User: This nanobody covers a surface of helices and strands on a RelE/ParE family toxin, part of a type II toxin-antitoxin system from the Patescibacteria group.

Target: MVYKFVLTKQAATDLRSLEKETVKRILKKLIWFEKQSEPLHYAKRLREPAAGDVRFRIGDYRAIALINHKQKRIEIVQIGHRREIYL

Starting nanobody: QVKLEESGGGLVQAGGSLRLSCAASGREYFILIMGWFRQTPGKERELVAAINFILDETHYADSVKGRFTISRDNAKSTVYLQMNSLKPEDTAVYYCAAGLLLSSSGYWGPGTQVTVSS

Where do they meet?

Reply: Structures and binding effects here are all computed, not measured. Numbering is sequential along each chain. The nanobody's CDR1 lies against the target's strands around V6, L7 and E75, CDR2 meets the helices from A12 to K24, and CDR3 reaches K4, F5 and I31.

User: The starting design is our reference. What does a trial of Y29->K and L32->R in CDR1, with S105->T in CDR3, do?

Reply: It is predicted to bind much more weakly, with no reliable pose. In the reference, Y29 packs against target V6, R73 and E75, L32 touches L27, and S105 hydrogen-bonds to K4. Charges may suit those packing sites poorly.

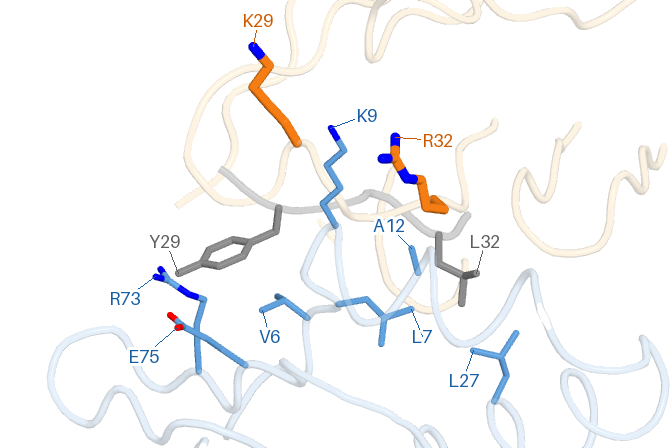
Y29->K and L32->R near target V6, L27 and E75, with old side chains gray, new ones orange and target residues blue. Here and below, any dashes link polar atoms that lie close in one sampled model; some don't hold up in repeat predictions, and the text doesn't count them.

User: And Y29->N with I54->E in CDR2?

Reply: Predicted binding is far weaker, and the placement is uncertain. Asparagine lacks Y29's ring, while glutamate puts a charge where I54 packs against target A12, L15 and R16. Either could be responsible.

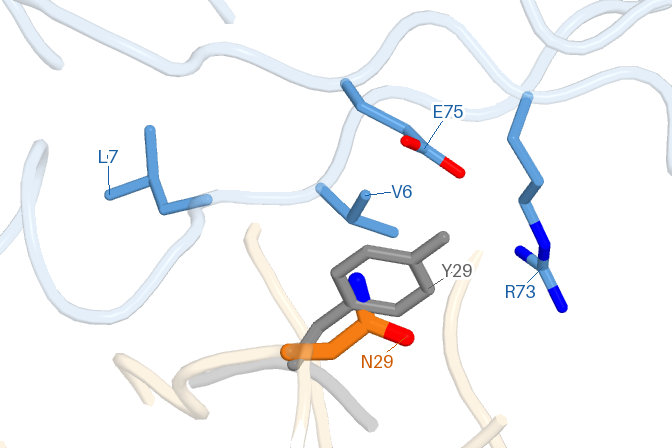
Y29->N beside target V6, R73 and E75.

User: What about Y29->F with D56->E in CDR2?

Reply: The pair is predicted to bind about as tightly as the reference. F29 loses the hydrogen bond to target E75 but keeps the packing and adds L7 and T8, perhaps compensating. Binder position 56 makes no lasting contact either way.

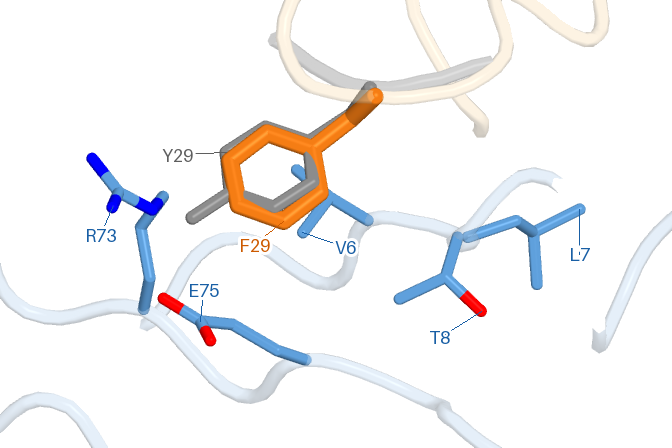
Y29->F among target V6, L7, T8, R73 and E75.

User: How do E28->T in CDR1 and E57->I in CDR2 fare?

Reply: The variant is predicted to bind much more weakly and has no dependable pose. E28 only grazes target R73, whereas E57 forms salt bridges with K20 and K24, so losing that charge is the likelier cause.

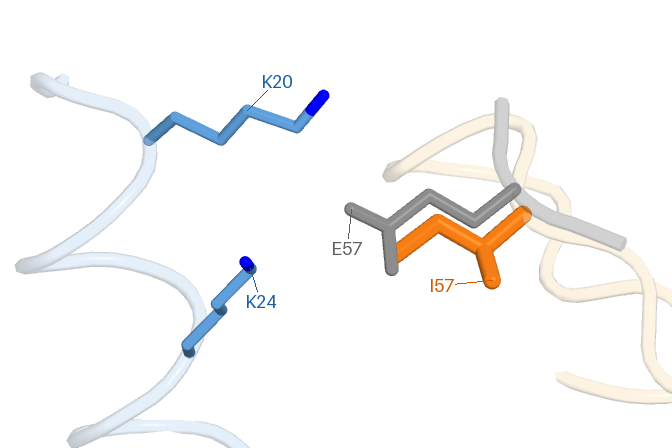
E57->I near target K20 and K24.

User: Suppose we combine F30->M in CDR1 with L101->R and Y107->D in CDR3.

Reply: That is predicted to bind more weakly. M30 keeps the backbone hydrogen bond to target L7 but trades packing on L7 for K9, and CDR2 loses contacts. R101 and D107 form salt bridges with target E34 and K4, which apparently cannot make up the difference.

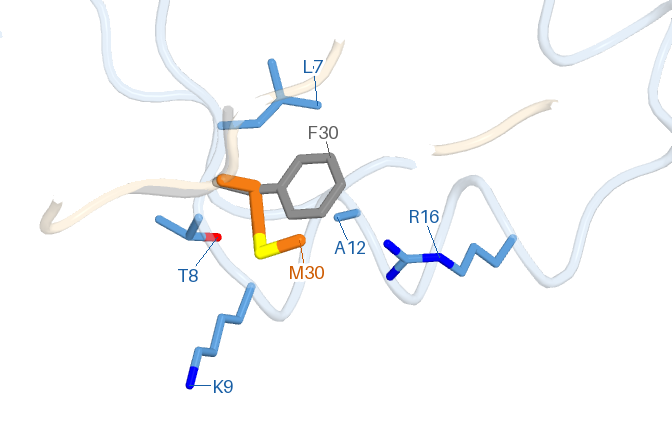
F30->M beside target L7, K9 and A12.

User: What of F30->Y and I54->L, with L102->S in CDR3?

Reply: This trial is predicted to bind more tightly and becomes the reference. Y30 keeps phenylalanine's contacts and adds a hydrogen bond to target R16. L54 extends its nonpolar packing to V23 and L27, and S102 hydrogen-bonds to E34, which leucine could not. Any of them may contribute, although binder E57 loses its salt bridge with K20.

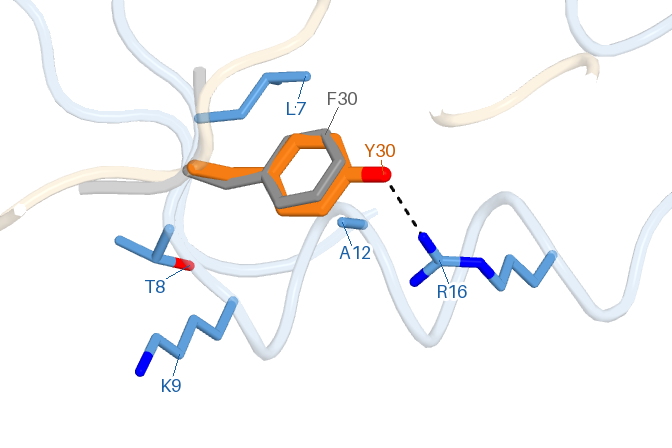
F30->Y beside target L7, A12 and R16.

User: From there, what do L54->Y, L55->W and L101->I do?

Reply: Much weaker binding is predicted, without a trustworthy pose. Binder L54 and L55 nestle against the target helices around V23, where large rings may not fit. Isoleucine's different branching could also disturb L101's packing on F5, L30 and I31.

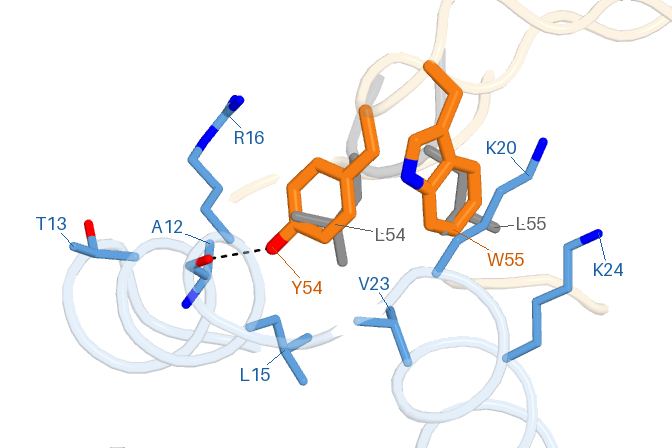
L54->Y and L55->W near target L15, R16, K20 and V23.

User: And E28->Y, L32->F and L55->A?

Reply: These too are predicted to bind far more weakly, with no clear docking position. Alanine offers little to replace L55's packing on target K20, V23 and K24. The new rings, near Q71 and L27, might also crowd the interface.

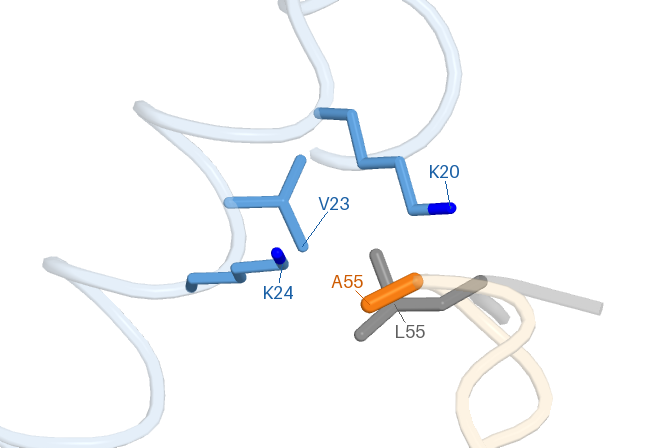
L55->A facing target K20, V23 and K24.

User: What happens with S105->D and G106->L in CDR3?

Reply: The design is predicted to bind more tightly, so both carry forward. D105 packs on target K4 as serine did, L106 makes no persistent contact, and binder L101 gains L7. An acid beside lysine may help, but the contacts leave the gain largely unexplained.

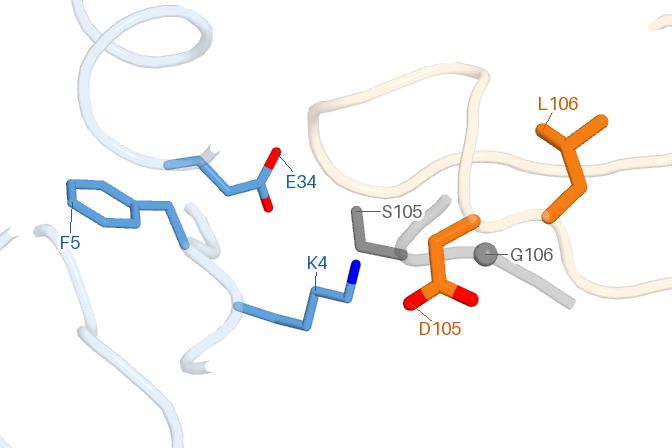
S105->D and G106->L near target K4, F5 and E34.

User: How about Y29->W, L55->V and S102->G?

Reply: Predicted binding becomes much weaker, and the pose is doubtful. Tryptophan lacks the hydroxyl of Y29, which now hydrogen-bonds to target Q71 and E75, and valine has less reach toward V23. S102 only brushes E34 and K35 in this reference. The effects cannot be separated.

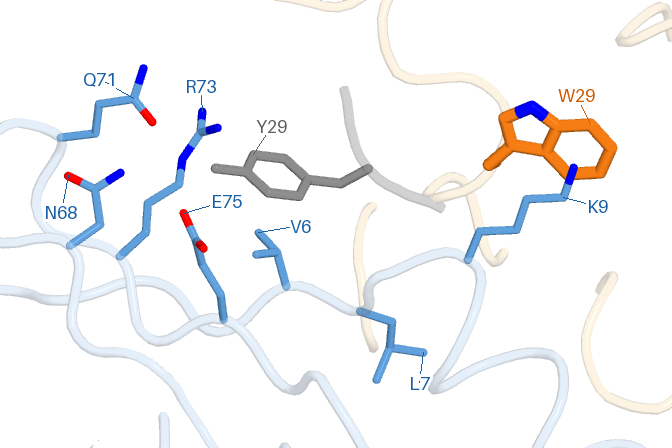
Y29->W laid onto the earlier design's pose, near target V6, Q71 and E75.

User: What does Y30->S do alone?

Reply: It is predicted to bind more weakly. The backbone hydrogen bond to target L7 survives, but packing on L7 and A12 and the hydrogen bond to R16 disappear. Serine seems too short to span this site.

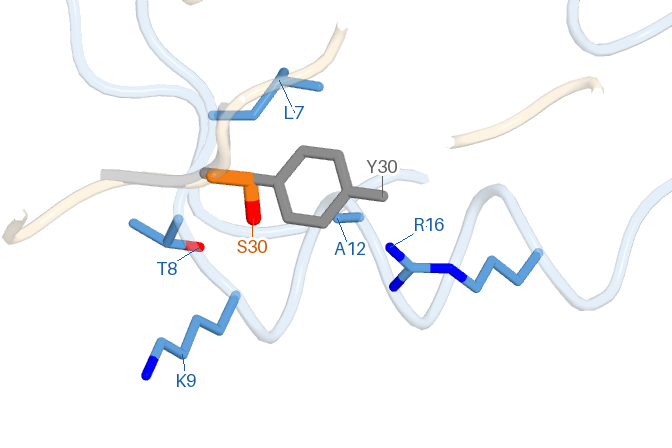
Y30->S beside target L7, A12 and R16.

User: And Y29->K alone?

Reply: That substitution is predicted to bind far more weakly. Tyrosine's packing and hydrogen bonds vanish, and K29 finds no stable partner, not even target E75. A complementary charge appears to be no replacement for the ring.

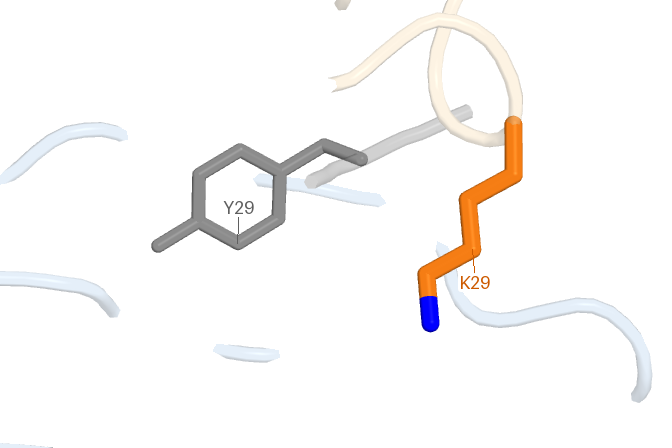
Y29->K, with the old binder laid onto the new pose and no target residue close enough to draw.

User: What about G99->L in CDR3?

Reply: It is predicted to bind more tightly, giving a new reference. Neither residue holds a contact with the target, but binder S104 gains a backbone hydrogen bond to K4, and D105 a salt bridge with R73. Replacing flexible glycine may reshape the loop.

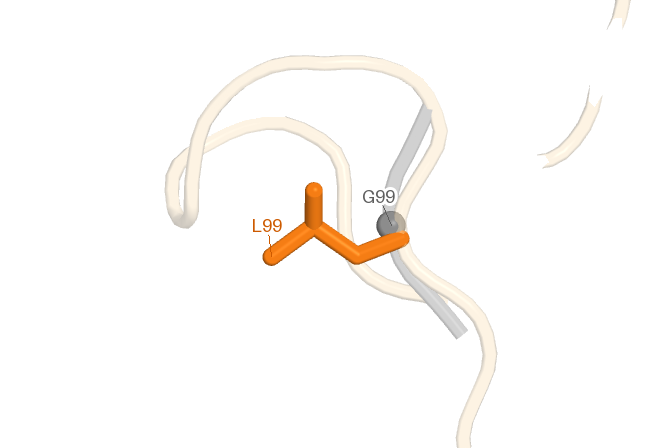
G99->L, with no target residue close enough to draw.

User: How does Y29->F do by itself here?

Reply: This time the prediction is weaker binding. F29 again adds packing on target L7 and T8, but loses hydrogen bonds to both Q71 and E75, and the new contacts of binder S104 and D105 go, with D105 switching to K4. The earlier reference lacked the Q71 bond, so the hydroxyl may matter more now.

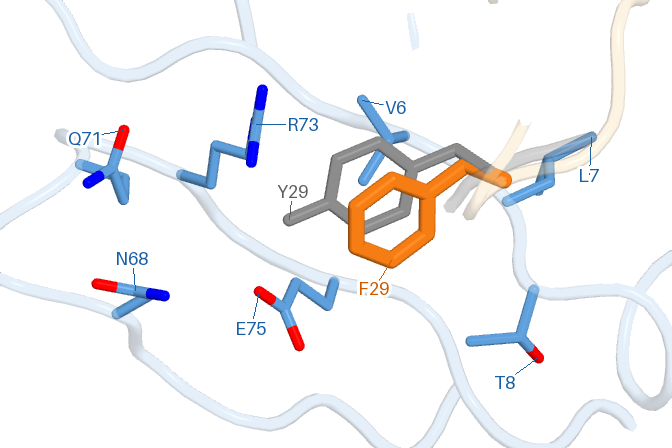
Y29->F among target V6, Q71, R73 and E75.

User: And S102->F?

Reply: The variant is predicted to bind much more weakly. F102 still touches target I31 but cannot hydrogen-bond to E34, as serine does in this reference. Binder L101 also loses I31, and CDR1 loses contacts, suggesting that the ring displaces its neighbours.

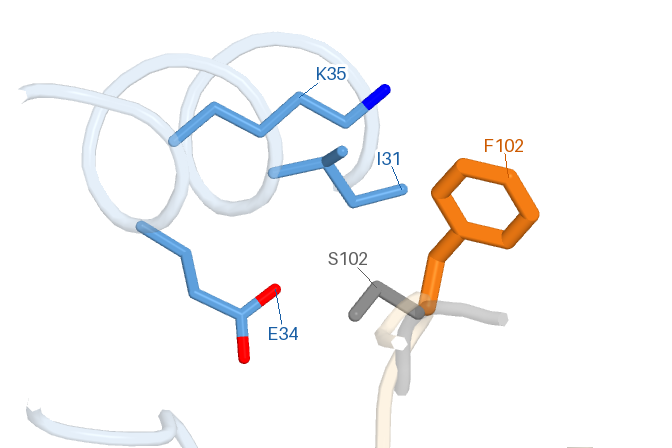
S102->F near target I31, E34 and K35.

User: What do L99->R and S103->P in CDR3 bring?

Reply: Together they are predicted to bind more tightly, and both are kept. P103 packs on target I31, where serine had no steady contact, while R99 only skims it. Binder L101 regains L30, and S104 adds a hydrogen bond to K4. Proline may stiffen the loop, though neither substitution is tested alone.

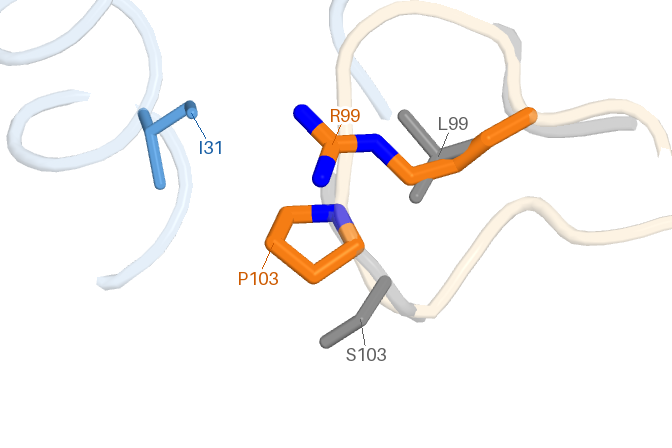
S103->P and L99->R near target I31.

User: Which design is best overall, and what does this target want?

Reply: That last reference is best. It has a confidently modelled interface and is predicted to bind far more tightly than the start, carrying F30->Y, I54->L, G99->R, L102->S, S103->P, S105->D and G106->L.

Final nanobody: QVKLEESGGGLVQAGGSLRLSCAASGREYYILIMGWFRQTPGKERELVAAINFLLDETHYADSVKGRFTISRDNAKSTVYLQMNSLKPEDTAVYYCAARLLSPSDLYWGPGTQVTVSS

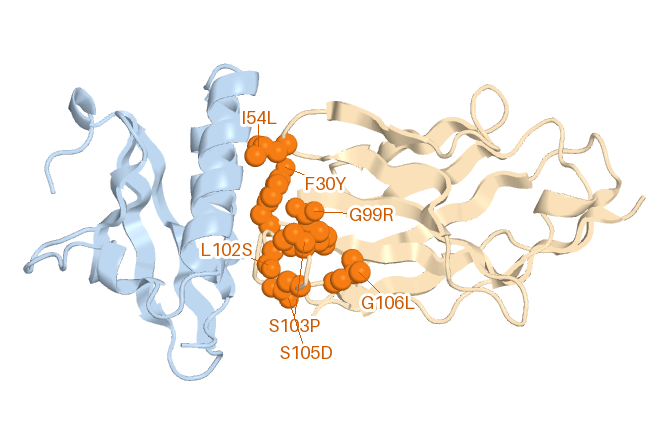
The final complex, with the target pale blue, the binder pale orange and side chains that differ from the start as orange spheres.

The predictions favor tyrosines at binder positions 29 and 30, combining ring packing with hydrogen bonds to target Q71 and E75, and to R16, respectively. They favor leucines at 32, 54, 55 and 101 against the nonpolar surface around target F5, V23, L27 and I31. Acids at binder 57 and 105 complement target K24 and R73, a small polar residue at 102 suits E34, and proline at 103 fits against I31. Several of these preferences rest on combined substitutions. The clearest things to avoid, each predicted to weaken binding alone, are lysine at binder 29, serine at 30, phenylalanine at 102 and, in the later design, removal of Y29's hydroxyl.